Scientist: This site on a Paenibacillus AMP-binding protein combines strand backbone that can hydrogen-bond, a greasy helix face, and charged loops. How can a 68-residue minibinder satisfy all three?

The target sequence is: TPEATAVVYEDKQLSYGELNEQANRLACTLREGGIGGESIVGILADRSVDLLVGVMAVWKAGGAYVPLDPEYPSERIRFMLEDSGATVLLTQTHLQDQAQAWLAEDSALQSVRCLCLDDEKSYTGDGANGPDV

The starting binder is: SETLYLYEMELTVPDDDSGEEKVYDVAVAYSKKNKSAFVFWAIDEDGEPVSRKMEDKLEKAAVEILSQ

Computed backbone of the complex, before any changes:
């Protein structure tokens, strides 16, 4: 039987339709960037609506994700990105400068594309249908 | 239109490999209408991602707690 010994709630209400539309648009951007059936996407974001949208979008694009906790030491985040073979890093604008610095410092990661979940430019097309996969 | 509620939770459940009760940090999107949960972040006590099988187990545990 499961137990919750400590529970922290984020009291936000979200329309599934709105989430689905946002995830469809991000998924299209991911597919245009080459994400597909065996692709790995790193997600470096606070636990948030952005993270939920990102995870949904990766699945809709046909890929898989690796969660990266922003509180991890930088060396651990870089290792997880290298080990996973991620080609795209989804992050948030407040984390972007740090993430870009990490990618630039590591020759194995310099080709990884960085996109921000909270940047409107990451969302394309209408959200009704998402990409064909 | 279905509404989702977001939760951050610590869940204690038996580990699939060891059978020991272990603590997991999870983020969950919960549907009251469907009494269903979607885990979109889960890490174990060592800060490692969990298997897909464990995510399913955590989703069931979250539903059990949140539907009460």
């Amino acid at each position: 039987t499961p137990e919750a010994t400590a529970v922290v709630y984020e009291d936000k209400q979200l329309s599934y339709g709105e989430l689905n539309e946002q995830a469809n648009r991000l998924a299209c951007t991911l597919r245009e960037g080459g994400i597909g059936g065996e692709s790995i996407v790193g997600i470096l974001a606070d636990r948030s609506v952005d993270l939920l949208v990102g995870v949904m979008a990766v699945w809709k694009a046909g890929g898989a994700y690796v969660p990266l906790d922003p509180e991890y030491p930088s060396e651990r985040i870089r290792f997880m990105l290298e080990d996973s073979g991620a080609t795209v890093l989804l992050t948030q604008t407040h984390l972007q400068d740090q993430a870009q610095a990490w990618l630039a410092e590591d020759s194995a990661l310099q080709s990884v594309r960085c996109l921000c979940l909270d940047d409107e430019k990451s969302y394309t097309g209408d959200g009704a249908n998402g990409p064909d996969v | 239109s279905e509404t989702l509620y977001l939760y951050e939770m610590e869940l204690t459940v038996p580990d699939d490999d060891s059978g020991e009760e272990k603590v997991y940090d999870v983020a969950v999107a919960y549907s009251k209408k469907n009494k269903s949960a979607f885990v979109f972040w889960a890490i174990d006590e060592d800060g490692e991602p969990v298997s897909r099988k464990m995510e399913d187990k955590l989703e069931k545990a979250a539903v059990e707690i949140l539907s009460q």

Colleague: The structures and outcomes here are all computed predictions, with none measured experimentally. At the start, the binder's first strand pairs with target backbone, its third strand lies against the helix, and the following loop reaches target Arg76. Each trial changes binder residues in the reference, meaning the best design so far, and is compared with it.

Scientist: What do Ala27Val and Glu55Asp do?

Colleague: The result is far inferior by the score. Binder Ala27, in the second strand, rests against target Arg47, while helix residue Glu55 grazes target Tyr65. The variant cannot be placed reliably. Branched valine may crowd the arginine, but neither change is tested alone.

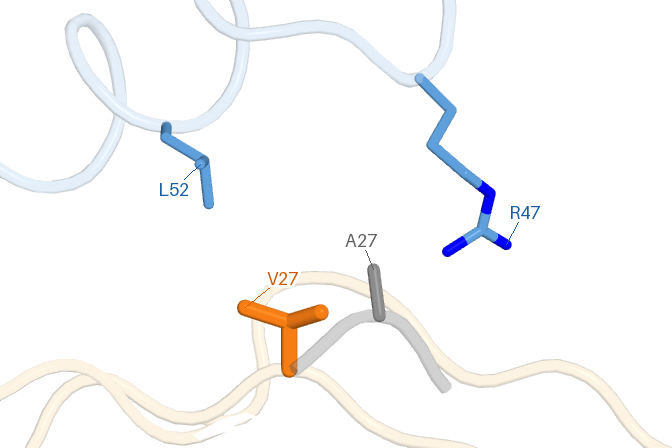
Ala27Val is shown near target Arg47 and Leu52, with the old side chain gray, the new one orange and target residues blue. Only one of the repeated predictions is pictured each time, with dashes for its possible hydrogen bonds; only those that persist from model to model count as bonds in the text.

Scientist: How about Trp41Tyr, Pro49Phe and Ile65Val?

Colleague: That design is superior by the score and becomes the reference. In the binder's third strand, Tyr41 still packs against target Arg47 and Leu51 and adds a hydrogen bond to that arginine. Loop residue Phe49 takes over the tryptophan's contacts with target Pro67, Leu68 and Asp69, and reaches Tyr72 instead of Met80. On the binder's helix, Val65 keeps target Ala4 but loses Glu3.

Elsewhere, binder Leu6 gains a backbone hydrogen bond with target Lys12, and binder Asp25 a salt bridge with target Arg47, although backbone bonds to target Arg76 disappear. The two new rings may share this surface better, but credit belongs to the whole set.

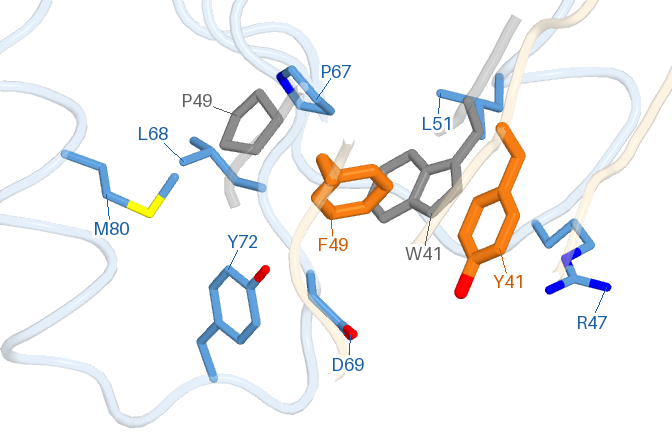
Trp41Tyr and Pro49Phe appear with target Arg47, Leu51, Pro67, Leu68, Asp69 and Tyr72.

Scientist: What follows from Glu2Met, Phe38Leu and Val65Ile?

Colleague: By the score it is far inferior, with no dependable placement. In the reference, binder Glu2 touches target Tyr16, binder Val65 touches target Ala4, and third-strand Phe38 covers target Leu52, Val55 and Trp59. Leucine may be too small for that hydrophobic patch.

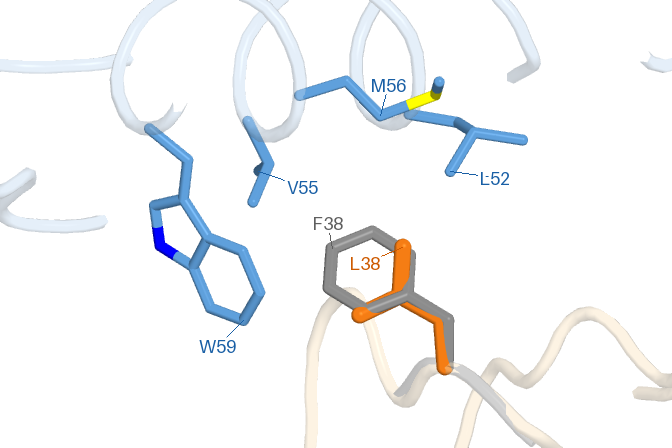
Phe38Leu is overlaid on the reference pose beside target Leu52, Val55, Met56 and Trp59.

Scientist: And Leu4Ile, Phe38Met and Phe49Met?

Colleague: Far inferior by the score, and the binding geometry is uncertain. Binder Leu4 pairs its backbone with target Leu14 and leans on Tyr16. Isoleucine moves the side-chain branch, while both methionines replace flat contact rings with flexible chains, which may fit less snugly.

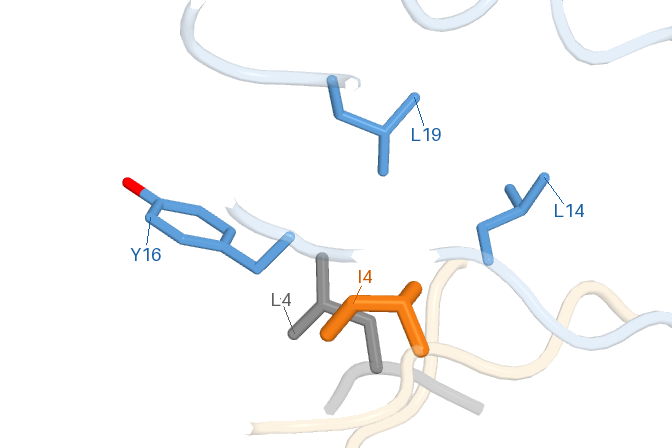
Leu4Ile is shown with target Leu14, Tyr16 and Leu19.

Scientist: What about Tyr5Met and Leu6Gln, in the first strand?

Colleague: This pair is far inferior by the score and has no trustworthy pose. Binder Tyr5 lies against target Gln13, and binder Leu6 against target Lys12 and Leu14. A polar glutamine probably suits those hydrocarbon surfaces poorly.

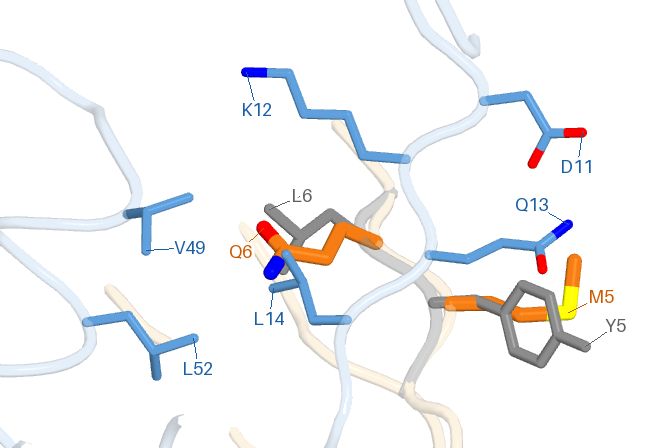
Leu6Gln and Tyr5Met are overlaid on the reference pose near target Lys12, Gln13 and Leu14.

Scientist: How do Glu10Asn and Arg52Lys fare?

Colleague: They come out far inferior by the score. Binder position 10 keeps its backbone hydrogen bond with target Thr5. On the binder's helix, however, lysine loses arginine's contact with target Trp59, and binder Ala27 leaves target Arg47. Arginine's flat, charged end can lie against an aromatic ring, which may matter here.

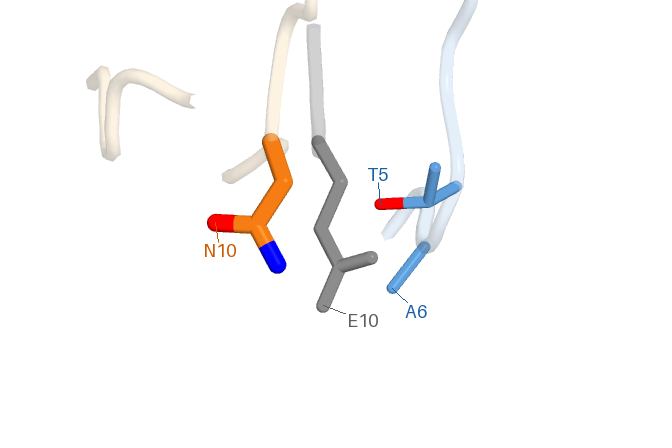
Glu10Asn appears beside target Thr5 and Ala6.

Scientist: Suppose the helix carries Arg52Tyr and Glu64Asp?

Colleague: The score rates that far inferior. Binder Arg52 touches target Trp59, whereas binder Glu64 only brushes target Pro2. Disturbing the tryptophan contact is a possible cause, but there is no reliable new structure to confirm it.

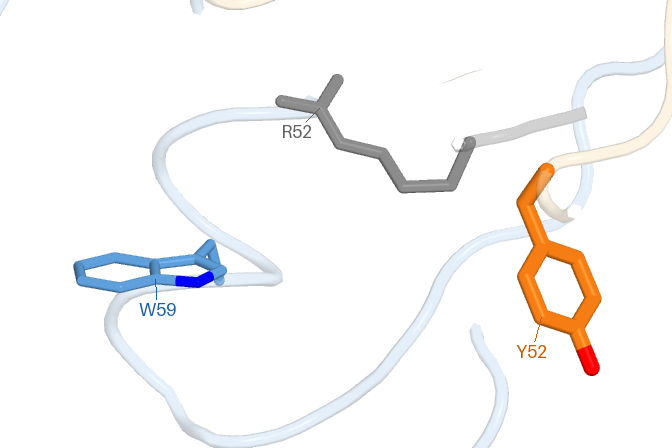
Arg52Tyr is shown with target Trp59.

Scientist: What happens with Tyr5Thr and Glu8Asp?

Colleague: This variant is far superior by the score, so both changes enter the reference. Binder Thr5 keeps target Gln13 and adds Glu10. Binder Asp8 retains the salt bridge to target Arg47 and trades packing against target Tyr9 for a backbone hydrogen bond with it, despite approaching the like-charged target Asp11.

Binder Leu6 also gains a backbone bond to that aspartate, and binder Tyr7 and Phe40 pick up target Glu10 and Val55 respectively, while binder Val65 leaves target Ala4. Threonine favors strands, and the smaller side chains may permit closer pairing, though their contributions cannot be separated.

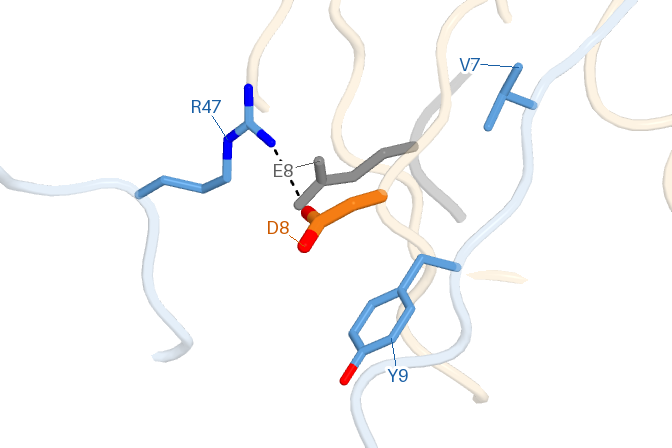
Glu8Asp appears with target Val7, Tyr9 and Arg47.

Scientist: And Leu6Ile with Leu11Ala?

Colleague: That proves far inferior by the score. Binder Ile6 still touches target Leu14, but loses packing against target Lys12 and the backbone bond to target Asp11. Binder Thr5 and Tyr7 both leave target Glu10, while binder position 11 stays marginal. Branching nearer the backbone may loosen the pairing.

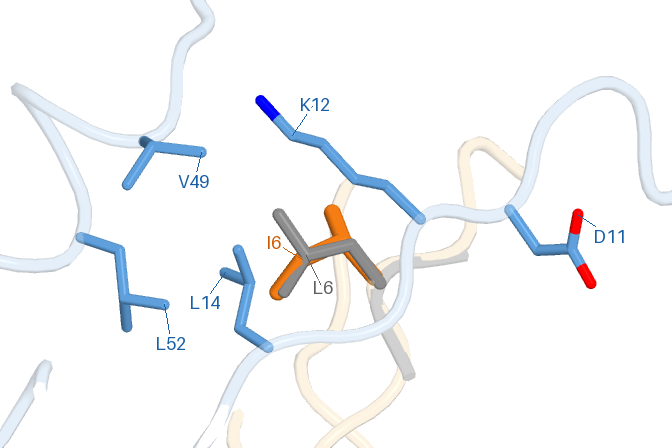
Leu6Ile is shown among target Asp11, Lys12, Leu14 and Val49.

Scientist: What of Leu6Pro, Glu10Asp and Glu21Tyr?

Colleague: The trio is far inferior by the score, without a credible pose. Binder Leu6 shares backbone bonds with target Asp11 and Lys12, as binder Glu10 does with target Val7; binder Glu21 has no stable contact. Proline lacks an amide hydrogen and distorts strands, making it the likeliest cause.

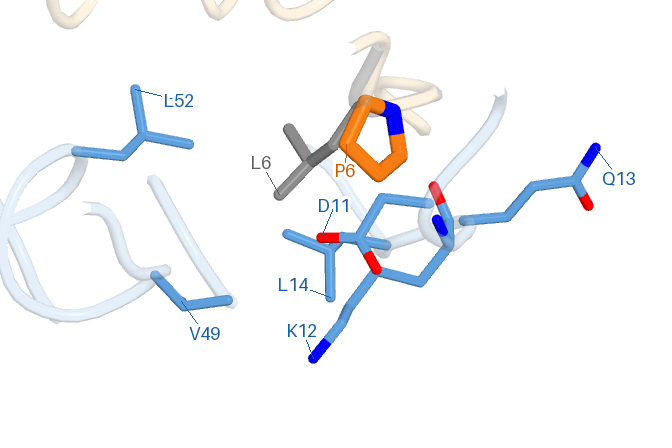
Leu6Pro is overlaid on the reference pose near target Asp11, Lys12 and Leu14.

Scientist: How about Leu6Phe, Leu11His and Phe49Leu?

Colleague: By the score, far inferior, and its placement is unresolved. Phenylalanine might crowd target Lys12 and Leu14, while leucine removes the ring spanning target Pro67, Leu68, Asp69 and Tyr72. Binder Leu11 only skims target Thr5 and Ala6, but histidine could contribute too.

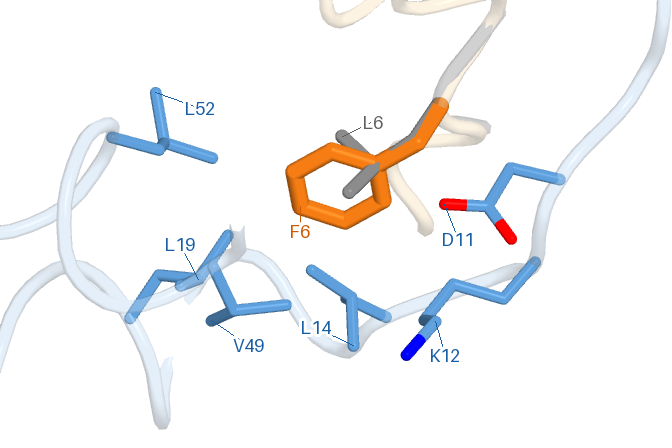
Leu6Phe is overlaid on the reference pose among target Lys12, Leu14, Leu19 and Val49.

Scientist: What do Thr3Ile and Glu48Asn give?

Colleague: A design inferior by the score. Binder position 3 still touches target Gln13, and binder Leu11 gains target Ala6. In the binder's loop, Asn48 replaces a salt bridge to target Arg76 with a hydrogen bond, so the missing charge may explain the decline.

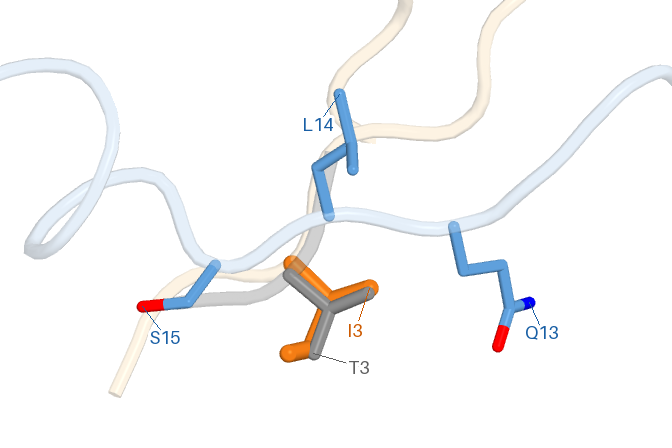
Thr3Ile appears alongside target Gln13, Leu14 and Ser15.

Scientist: And Phe38Trp with Arg52Leu?

Colleague: Together they are far inferior by the score. Binder Trp38 keeps target Val55, Met56 and Trp59 but loses target Leu52, and binder position 52 lets go of target Trp59. Binder Ala29, Phe40 and Glu55 also lose contacts with target Leu52, Val55 and Tyr65 respectively. The larger ring may wedge these surfaces apart.

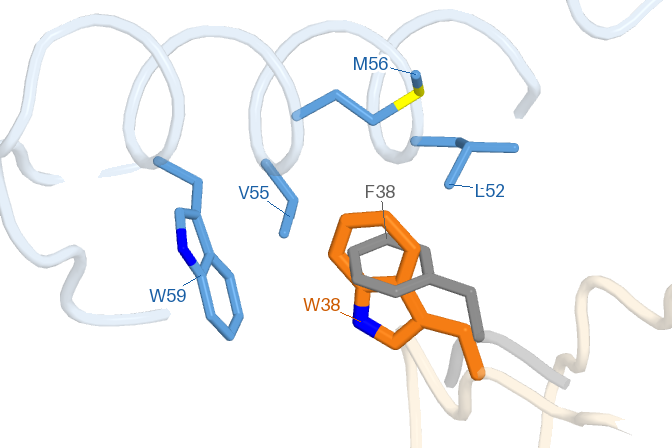
Phe38Trp is shown against target Leu52, Val55, Met56 and Trp59.

Scientist: What comes of Ala29Gly, Phe40Leu and Phe49Tyr?

Colleague: This trial is far inferior by the score and yields no convincing complex. Binder Ala29 touches target Leu52, and binder Phe40 covers target Leu51, Leu52 and Val55, so shrinking both plausibly leaves gaps. Tyrosine also adds a hydroxyl to the ring beside target Asp69 and Tyr72, with unknown effect.

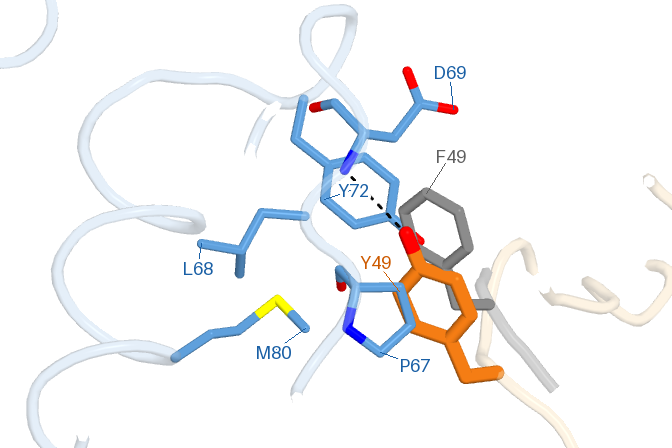
Phe49Tyr appears with target Pro67, Leu68, Asp69, Tyr72 and Met80.

Scientist: How do Glu10Ser, Asp25Asn and Glu48Arg compare?

Colleague: They are far inferior to the reference by the score. Binder Asn25 loses the salt bridge to target Arg47, and binder Arg48 the one to target Arg76. The backbone bond at binder position 10 shifts from target Val7 to Thr5. New hydrogen bonds to target Arg47 and Asp69 apparently do not compensate.

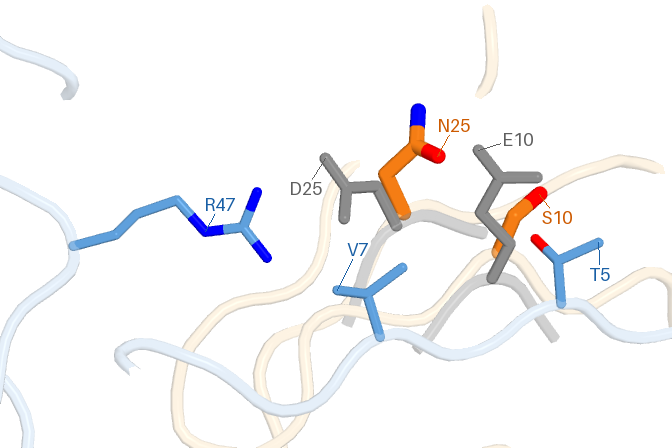
Glu10Ser and Asp25Asn are shown with target Thr5, Val7 and Arg47.

Scientist: What about Glu2Arg and Val65Trp, near the binder's ends?

Colleague: The outcome is far inferior by the score, with no settled pose. Binder Glu2 packs against target Tyr16 and bonds to its backbone, while binder Val65 now touches target Ala6. Tryptophan may be too bulky, but these contacts do not establish the cause.

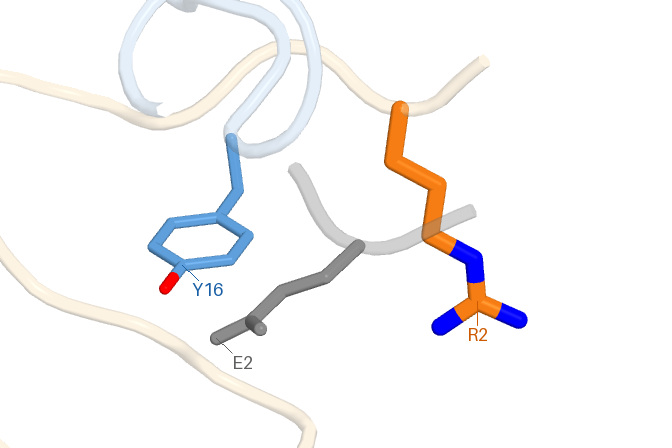
Glu2Arg is overlaid on the reference pose beside target Tyr16.

Scientist: And Glu48Arg with Glu55Leu?

Colleague: That combination is far inferior by the score. Binder Arg48 forfeits the salt bridge and only grazes target Tyr72 and Arg76, consistent with repulsion between arginines. Binder Leu55 cannot make glutamate's hydrogen bond to target Tyr65. Hydrogen bonds gained with target Asp69 and Tyr72 seem insufficient to offset this.

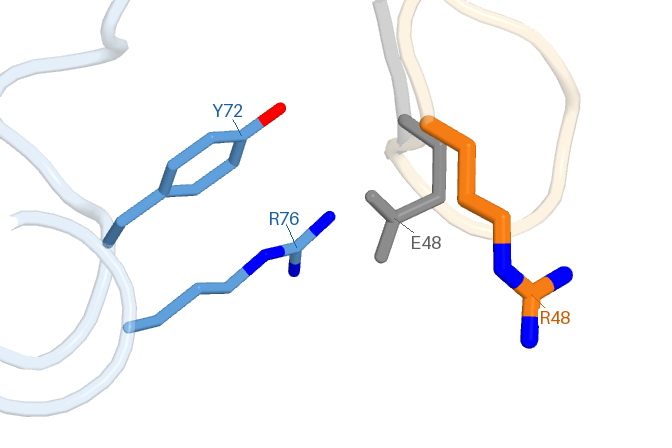
Glu48Arg appears near target Tyr72 and Arg76.

Scientist: Which design is best overall?

Colleague: The one carrying Tyr5Thr, Glu8Asp, Trp41Tyr, Pro49Phe and Ile65Val. It is far superior to the start by the score, and its interface is predicted with confidence.

Its sequence is: SETLTLYDMELTVPDDDSGEEKVYDVAVAYSKKNKSAFVFYAIDEDGEFVSRKMEDKLEKAAVEVLSQ

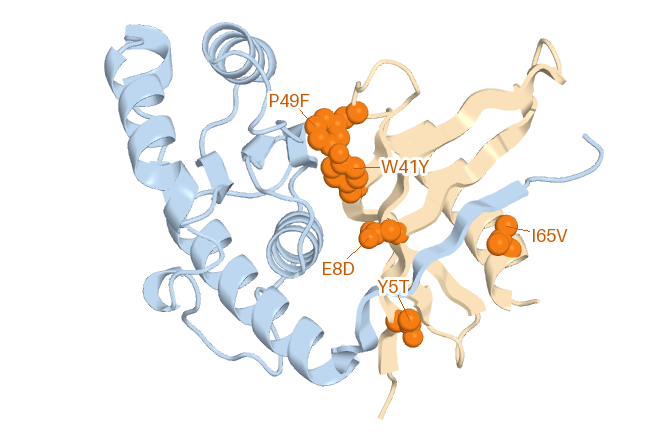
The final complex shows the target in pale blue and the binder in pale orange, with side chains that differ from the start as orange spheres.

Scientist: So what does this target want from a binder?

Colleague: The predictions favor a first strand paired along the target's backbone from Thr5 to Tyr16, with leucine at binder position 6 and compact threonine and aspartate at 5 and 8. Against the target's hydrophobic helix, they favor binder Ala29, Phe38 and Phe40, with binder Arg52 on target Trp59. Binder Tyr41 covers target Arg47 and Leu51, and binder Phe49 covers the stretch around target Leu68. Acidic side chains complete the interface: binder Asp8 and Asp25 meet target Arg47, binder Glu48 meets target Arg76, and binder Glu55 meets target Tyr65.

Since the changes come in groups, each single-position preference is an inference. With that caution, the predictions argue against replacing binder Leu6 or Arg52, resizing the contact phenylalanines, and neutralizing or reversing the negative charges that face the target's arginines.